# Mutations in a minibinder against Nudix hydrolase DR_1025

The target is Nudix hydrolase DR_1025 from Deinococcus radiodurans.

Target sequence: MEHDERTHVPVELRAAGVVLLNERGDILLVQEKGIPGHPEKAGLWHIPSGAVEDGENPQDAAVREACEETGLRVRPVKFLGAYLGRFPDGVLILRHVWLAEPEPGQTLAPAFTDEIAEASFVSREDFAQLYAAGQIRMYQTKLFYADALREKGFPALPV

Starting binder sequence: SNFPDEDLEQHILYFINKILFAKADMEDPDEKKRYEEAIERYKEFVKSLSPEQKKKAAEVLEEFSPLFPVKELLELLQQ

Predicted structure:
Amino acid sequence: MEHDERTHVPVELRAAGVVLLNERGDILLVQEKGIPGHPEKAGLWHIPSGAVEDGENPQDAAVREACEETGLRVRPVKFLGAYLGRFPDGVLILRHVWLAEPEPGQTLAPAFTDEIAEASFVSREDFAQLYAAGQIRMYQTKLFYADALREKGFPALPV
Amino acid sequence: SNFPDEDLEQHILYFINKILFAKADMEDPDEKKRYEEAIERYKEFVKSLSPEQKKKAAEVLEEFSPLFPVKELLELLQQ
């Protein structure tokens, strides 16, 4: 599995994550814990992902974050792409996302004590409902899922 | 379709990346196909935008023009 380093982008932050689809095209999401005093930030859903550490290959970071957040060992099968994001303060982030599969014989074991409250496979229809309810962390999460569904030949997200 | 301004920006950034990424490796037949598909998807997306949304999309593209070669996307937006 290969990520494309030829499109050098002048970004300050790099992140990596996985879109893990089951046989039905449901996506593995993790639910963020809230910050004390900010209940409006609790409960947002996103793909297993995190910062690429110094000297770390982004694909290895994606696999590591998936294991840390969900307990699953995953096998990256295809690079979906690098996705450019911009924080409100103007800082650019490049998010590297792989389509991945779980290794066989595993059960979800999310890390309930850190930044993660829950992990679950979410159907396309439930994703659309969560998105409409403002429970998906950001628009890019929808883009990751849509790209993965297209790549695997599953039906598109509901409108 | 109605987009919040924040989502519209994210979608424009998405197309910048998809087209720039594919264009960087046009010698690969698979990347050429991805480029052509990304361009067609961008054209369909732009076609769905209202005049107000097109103006906002142009503003986003112009804001990123110092960092990325957005001229083609601007030309397609204005057709």
């Amino acid at each position: 599995m290969e990520h494309d380093e030829r499109t050098h982008v002048p970004v300050e932050l790099r992140a990596a994550g996985v879109v893990l689809l089951n046989e039905r095209g449901d996506i593995l999401l993790v639910q963020e814990k809230g910050i004390p005093g900010h209940p409006e930030k609790a409960g947002l859903w996103h793909i297993p992902s995190g910062a690429v550490e110094d000297g770390e290959n982004p694909q290895d970071a994606a696999v590591r974050e998936a294991c840390e957040e969900t307990g699953l060992r995953v096998r990256p099968v295809k690079f979906l792409g690098a996705y450019l994001g911009r924080f409100p303060d103007g800082v650019l982030i490049l998010r590297h996302v792989w389509l991945a599969e779980p290794e066989p014989g595993q059960t979800l074991a999310p890390a309930f004590t850190d930044e993660i409250a829950e992990a679950s496979f979410v159907s396309r229809e439930d994703f659309a409902q969560l998105y409409a309810a403002g429970q998906i962390r950001m628009y890019q999460t929808k883009l990751f899922y849509a790209d993965a569904l297209r790549e695997k030949g599953f039906p598109a997200l509901p409108v | 379709s109605n987009f919040p301004d924040e989502d519209l920006e994210q979608h424009i950034l998405y197309f910048i990346n998809k087209i720039l990424f594919a264009k960087a490796d046009m010698e690969d037949p698979d990347e050429k196909k991805r480029y052509e598909e990304a361009i067609e998807r961008y054209k369909e997306f732009v076609k769905s935008l209202s005049p107000e949304q097109k103006k906002k999309a142009a503003e986003v593209l112009e804001e990123f023009s110092p960092l990325f070669p957005v001229k083609e996307l601007l030309e397609l937006l204005q057709q």

All structures and binding outcomes here are computed predictions, not measurements.

## Variant 1: aspartate 7 to glutamate, aspartate 25 to asparagine, aspartate 30 to glutamate

These binder mutations leave computed binding about level, so the starting design remains the template, the best design so far and the basis for the next variant. The longer Glu7 stays against target Tyr139 and adds a hydrogen bond to target Tyr131. Asn25 replaces a salt bridge to target Arg6 with a hydrogen bond, while Glu30 only grazes target Lys78.

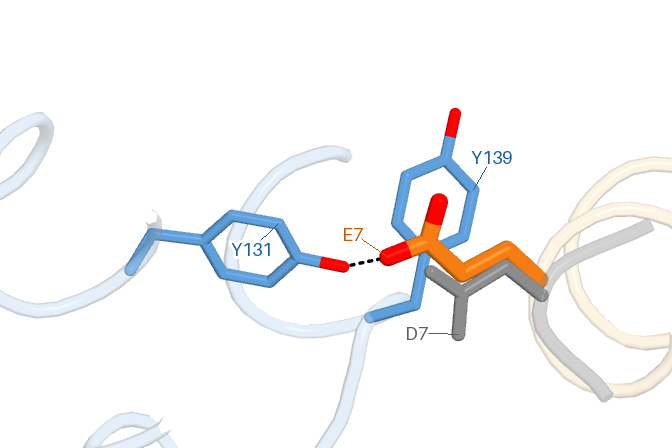
Aspartate 7 to glutamate, with the old side chain gray, the new one orange, and target Tyr131 and Tyr139 blue. Each close-up shows one of several predicted models, with close polar atoms joined by dashes; a bond that most other predictions lack is treated as absent in the text.

## Variant 2: glutamate 40 to lysine, lysine 55 to glutamate, lysine 56 to arginine

This variant is expected to bind about as well as the template and is set aside. None of these positions touches the target steadily, before or after, which probably explains why even charge reversals are tolerated.

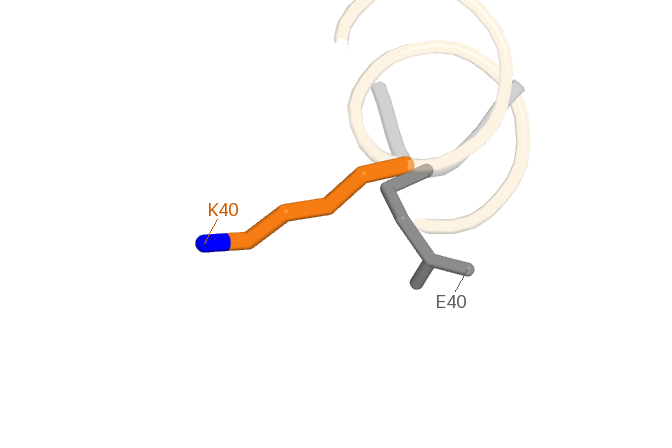
Glutamate 40 to lysine, with no target residue close enough to draw.

## Variant 3: arginine 34 to glutamate

Computed binding holds steady, and the template stays. Binder Arg34 pairs with target Glu151 but lies near the positive target Lys78. Glutamate pairs with that lysine instead, apparently an even trade.

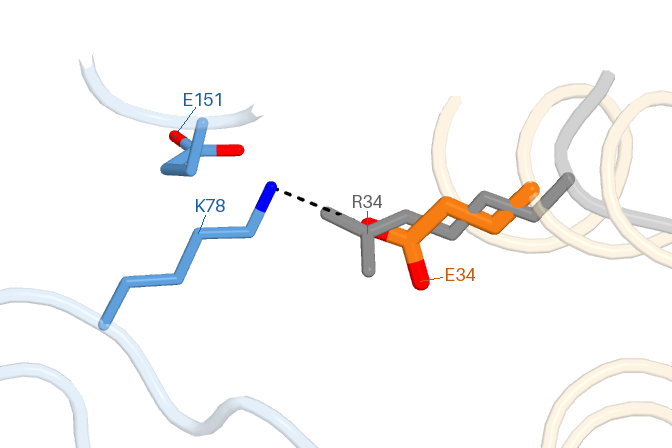
Arginine 34 to glutamate, with target Lys78 and Glu151.

## Variant 4: aspartate 7 to glutamate, asparagine 17 to proline

Computed binding goes up, and both mutations enter the template. Glu7 again reaches target Tyr131. In the binder's first helix, Asn17 touches only target Tyr83, whereas Pro17 also meets Ala82, Leu84 and Leu94 on the target's strands. A nonpolar ring may suit this largely hydrophobic patch, although neither mutation is tested alone.

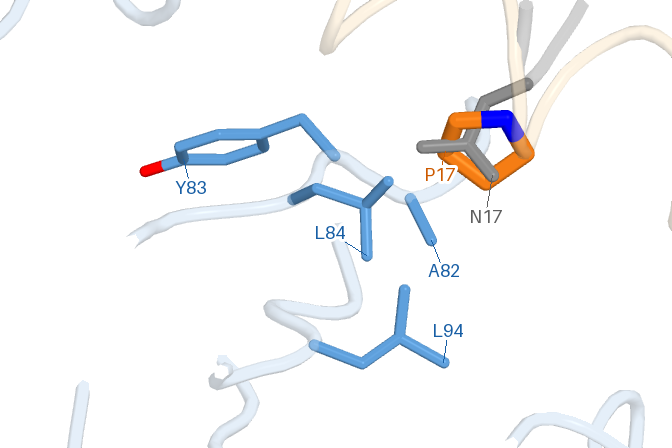
Asparagine 17 to proline, with target Ala82, Tyr83, Leu84 and Leu94.

## Variant 5: proline 66 to arginine

Predicted binding is essentially unchanged, so proline stays. Neither residue makes lasting target contact from this position in the binder's third helix.

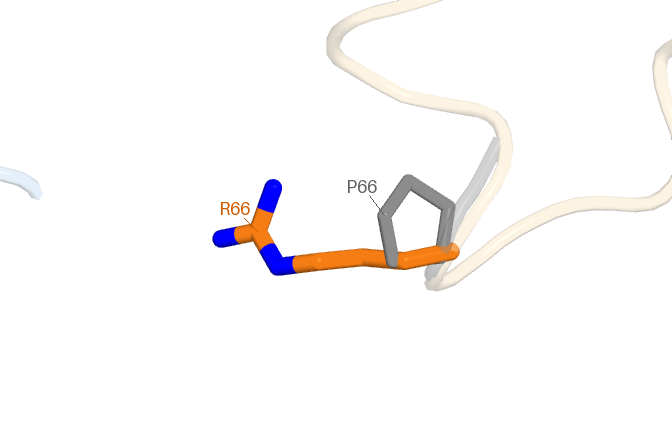
Proline 66 to arginine, with no target residue within drawing range.

## Variant 6: leucine 13 to valine, lysine 18 to tyrosine

This pair is expected to give a far weaker binder and is dropped. In the template, Leu13 rests against target Leu84, while Lys18 bonds to the backbone of target Leu80 and forms a salt bridge with target Asp147. The variant cannot be placed reliably, so its contacts are unknown. Valine's shorter reach and the loss of lysine's charge are both plausible causes.

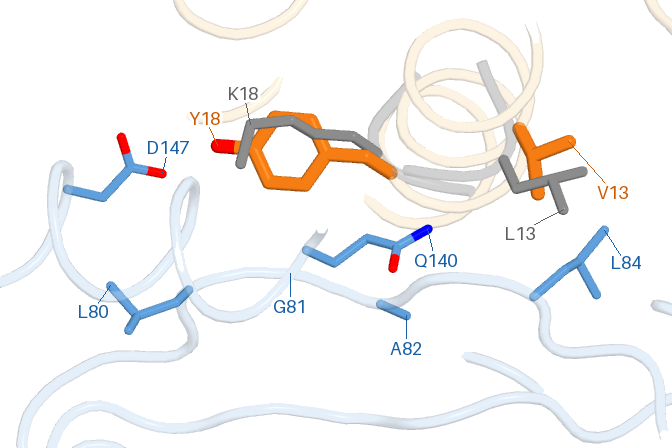
Lysine 18 to tyrosine and leucine 13 to valine, with target residues including Leu80, Leu84 and Asp147.

## Variant 7: glutamate 7 to phenylalanine, tyrosine 14 to leucine, arginine 41 to glutamate

Computed binding goes down, and the template stands. Phe7 keeps contact with target Tyr139 but cannot hydrogen-bond to target Tyr131. Leu14 still touches target Phe144 but lacks the hydroxyl that bonds to target Asp147, and Glu41 gives up arginine's salt bridge to that same aspartate. Any of these polar losses could contribute.

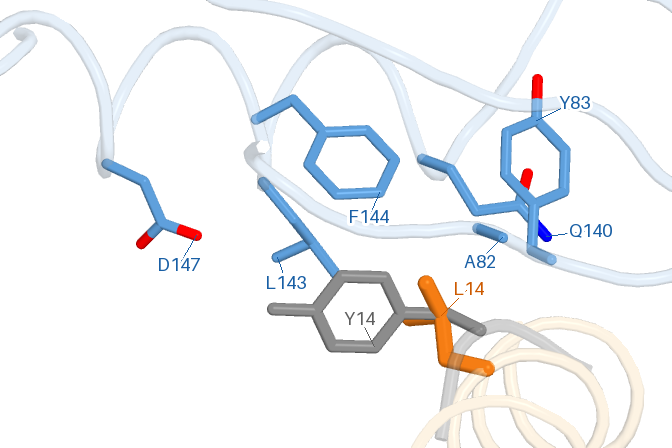
Tyrosine 14 to leucine, with target residues including Tyr83, Phe144 and Asp147.

## Variant 8: phenylalanine 21 to tryptophan, aspartate 25 to glutamate

Computed binding goes down sharply, so neither mutation is kept. Binder Phe21 nestles among target Thr7, Val9, Phe79, Ala82 and Leu94. Tryptophan leaves the target's Val9, Ala82 and Leu94 for its His3 and Asp4, suggesting that the larger ring fits poorly. Glu25 still touches target Arg6, but the salt bridge is gone.

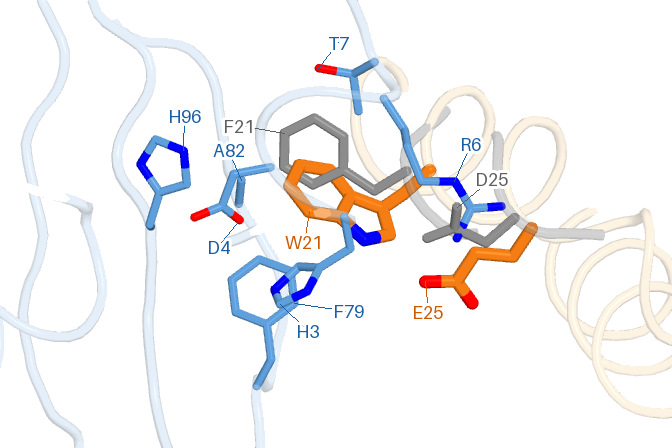
Phenylalanine 21 to tryptophan and aspartate 25 to glutamate, with target residues including His3, Arg6 and Phe79.

## Variant 9: leucine 67 to isoleucine, leucine 77 to isoleucine

Expected binding is much the same, and the template keeps both leucines. Binder position 67 moves from target Pro10 to target Val9 and Leu92, exchanging nonpolar partners. Position 77 stays off the interface.

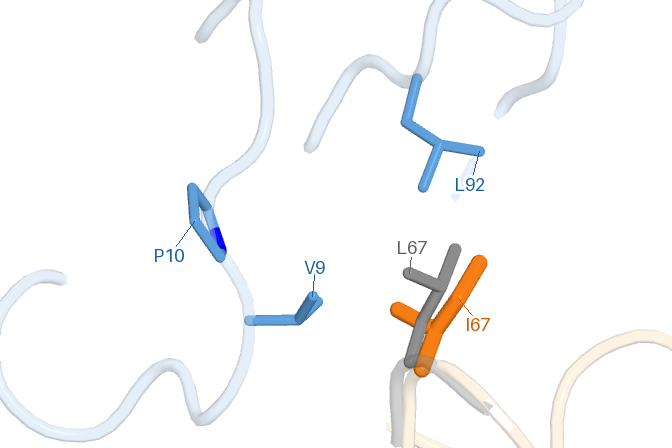
Leucine 67 to isoleucine, with target Val9, Pro10 and Leu92.

## Variant 10: tyrosine 14 to histidine

This single mutation is expected to make a much weaker binder, so tyrosine stays. Binder Tyr14 lies against target Leu143 and Phe144 and hydrogen-bonds to target Asp147. Histidine touches the target's Tyr83 and Leu143 but loses its Phe144 and Asp147. The site appears to favor a ring long enough to cover hydrophobic surface while reaching the aspartate.

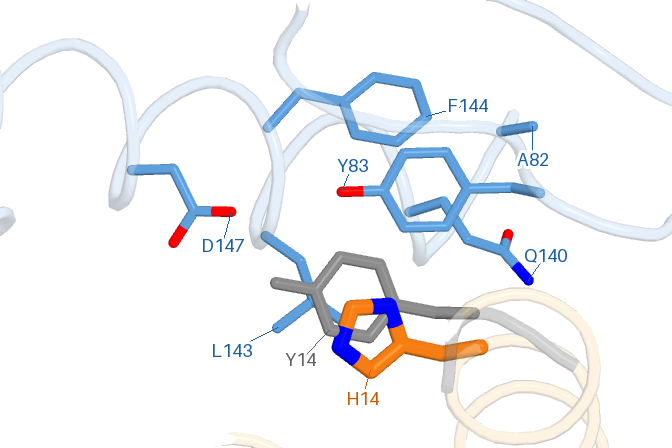
Tyrosine 14 to histidine, with target residues including Leu143, Phe144 and Asp147.

## Variant 11: glutamine 10 to tryptophan, arginine 41 to glutamine, leucine 67 to methionine

Together these send computed binding down and are discarded. Trp10 stays against target Tyr139 and Gln140 but loses glutamine's hydrogen bond to the Tyr139 backbone. Met67 trades target Pro10 for target Leu92. Gln41 cannot keep the salt bridge to target Asp147, and binder Tyr14 and Lys18 also lose their bonds to it, which may explain the decline.

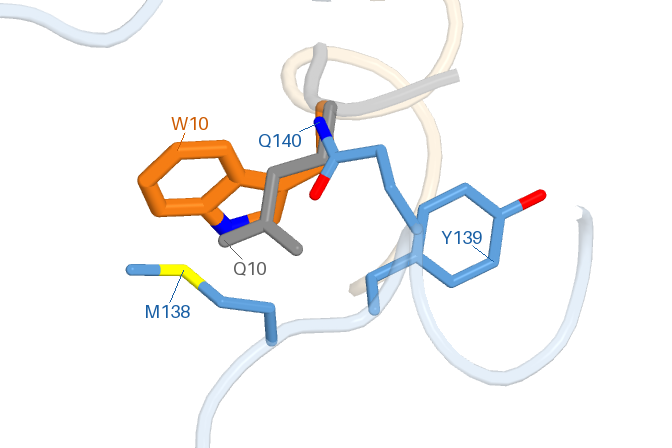
Glutamine 10 to tryptophan, with target Met138, Tyr139 and Gln140.

## Variant 12: lysine 33 to glutamate

The charge reversal leaves computed binding about where it was and is not carried forward. Neither side chain finds a steady target partner from the binder's second helix.

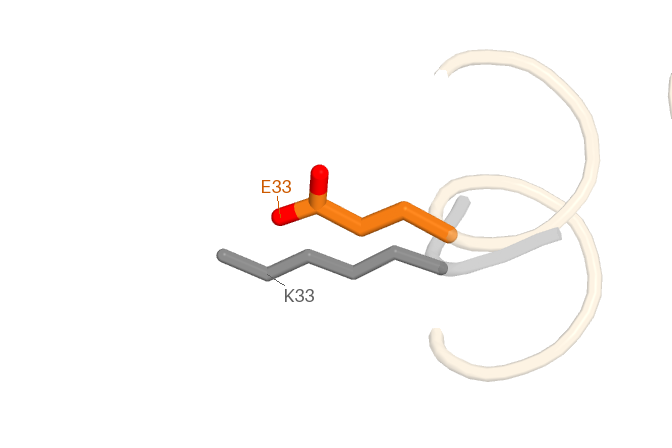
Lysine 33 to glutamate, with no target residue near enough to show.

## Variant 13: leucine 13 to tryptophan, proline 17 to serine

A weaker binder is expected, and the template is retained. Trp13 still touches target Leu84, but the hydrogen bond between their backbones disappears. Ser17 bonds to the backbone of target Ala82 while giving up target Tyr83, Leu84 and Leu94. The binder also shifts, perhaps because of added bulk at 13 or lost nonpolar contact at 17.

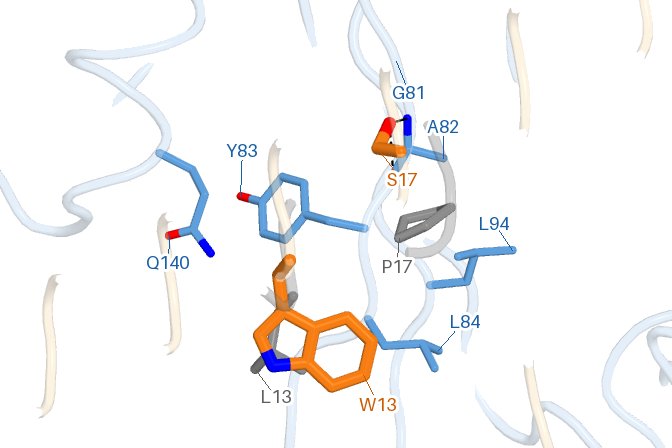
Proline 17 to serine and leucine 13 to tryptophan, with target residues including Ala82, Leu84 and Leu94.

## Variant 14: proline 17 to leucine

Computed binding goes up, and Leu17 joins the template. Of proline's target partners, leucine keeps only Leu84, so its own contacts do not explain the gain. Leucine may preserve nonpolar character while suiting a helix better than proline, which lacks a backbone amide hydrogen. Nearby, binder Tyr14 now settles against target Tyr83 and Asp147.

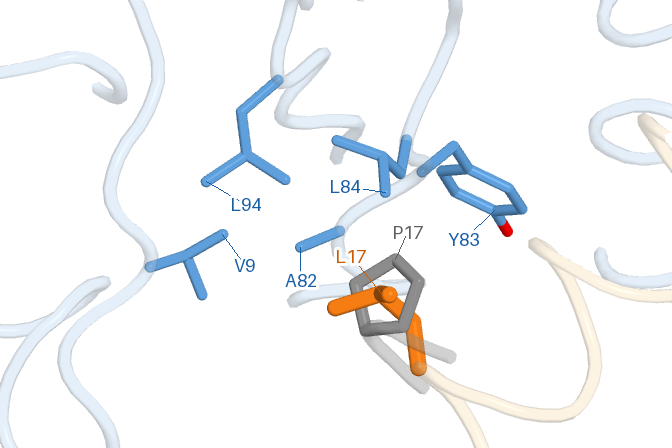
Proline 17 to leucine, with target residues including Ala82, Tyr83 and Leu84.

## Variant 15: glutamate 9 to glutamine, leucine 13 to glutamine, glutamate 63 to glutamine

No clear change in computed binding follows, so the template stays. Neutral Gln9 and Gln63 lose their salt bridges to target Arg86. Gln13 keeps contact with target Leu84, bonds to its backbone and also touches target Tyr83. Either the salt bridges matter little or the new contacts offset their loss.

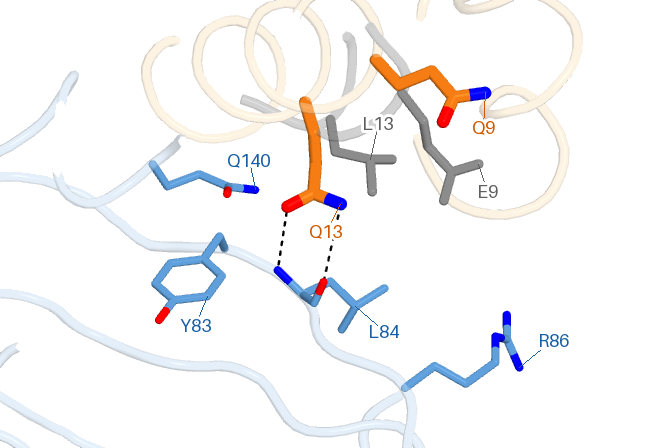
Leucine 13 to glutamine and glutamate 9 to glutamine, with target Tyr83, Leu84, Arg86 and Gln140.

## Variant 16: lysine 18 to tryptophan

Computed binding goes down, and lysine is kept. Binder Lys18 engages the target's Leu80 backbone, Tyr83 and Asp147. Tryptophan makes no stable target contact, and the binder shifts position. A flexible, positively charged side chain seems to suit this site better than a bulky aromatic one.

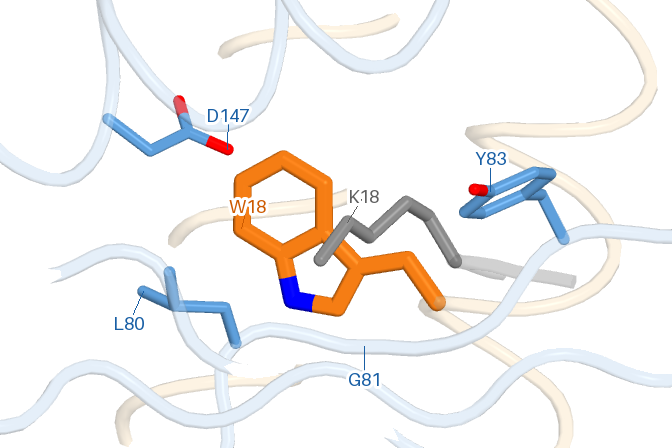
Lysine 18 to tryptophan, with target Leu80, Gly81, Tyr83 and Asp147.

## Variant 17: glutamine 10 to leucine, histidine 11 to isoleucine, phenylalanine 64 to glutamine

This variant is expected to be a far weaker binder and is dropped. In the template, Gln10 and His11 hydrogen-bond to target Gln140 and Tyr139 respectively, while Phe64 covers target Leu84, Arg86 and Leu92. No dependable bound arrangement emerges for the variant. Losing the polar side chains, the aromatic ring or both could be responsible.

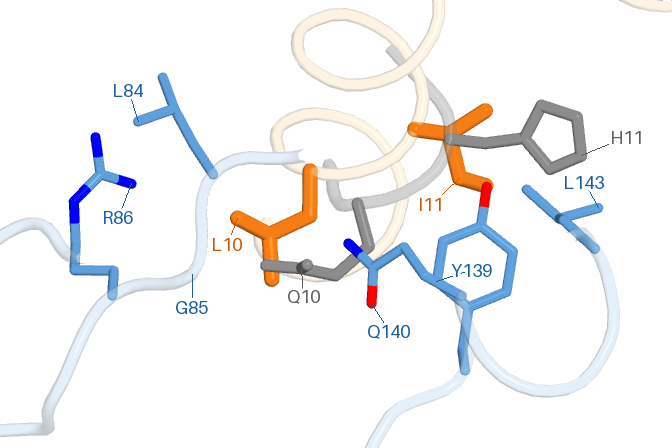
Glutamine 10 to leucine and histidine 11 to isoleucine, with target residues including Tyr139, Gln140 and Leu143.

## Variant 18: leucine 20 to aspartate, aspartate 25 to asparagine, glutamate 31 to methionine

A stronger binder is expected, and this variant becomes the template. Asp20 exchanges leucine's contact with target Thr7 for a salt bridge to target Arg6, previously the partner of binder Glu31. Met31 merely brushes target His3. Where the preceding template's Asp25 has no steady partner, Asn25 meets target His3 and Asp4 and bonds to the latter's backbone. The mutations may jointly improve the fit to the target's N-terminal loop, but their separate effects are unknown.

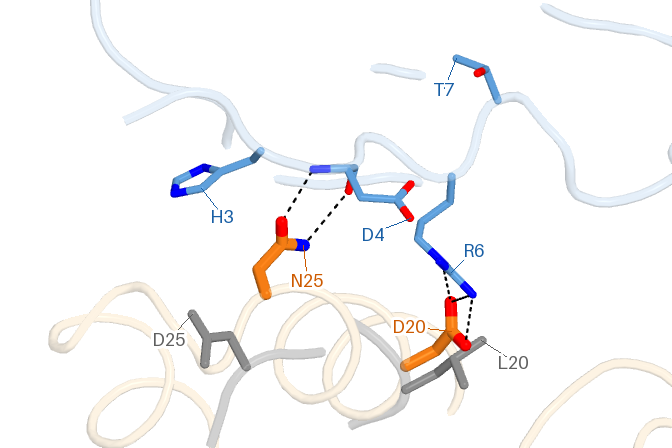
Aspartate 25 to asparagine and leucine 20 to aspartate, with target His3, Asp4, Arg6 and Thr7.

## The resulting design

Variant 18 is the best overall, with computed binding far above the start. It carries Glu7 from variant 4, Leu17 from variant 14, and its own Asp20, Asn25 and Met31.

Final binder sequence: SNFPDEELEQHILYFILKIDFAKANMEDPDMKKRYEEAIERYKEFVKSLSPEQKKKAAEVLEEFSPLFPVKELLELLQQ

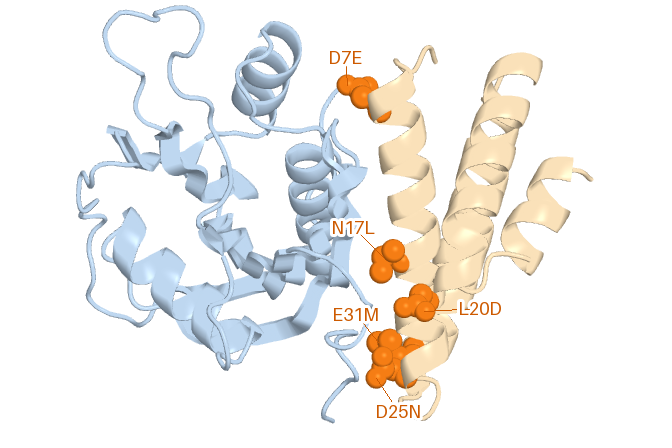
The final complex, with the target pale blue, the binder pale orange, and side chains that differ from the start as orange spheres.

## What this target wants from a binder

The predictions favor an interface carried mainly by the binder's first helix. Single mutations give the clearest evidence: tyrosine at 14 and lysine at 18, both engaging target Asp147, and a nonpolar, helix-friendly leucine at 17 beside target Leu84.

Combined mutations give more tentative support to hydrogen-bonding side chains at binder positions 7, 10 and 11 around target Tyr139, and to phenylalanines at 21 and 64 against the target's strands. Along the target's N-terminal loop, they favor aspartate at binder position 20 and asparagine at 25, tested together with methionine at 31.

The predictions argue against shortening binder Tyr14 or placing an aromatic residue at 18. Less certainly, they disfavor tryptophan at 10, 13 or 21, serine at 17, and removing binder Arg41. Charge changes away from the interface bring no clear predicted gain.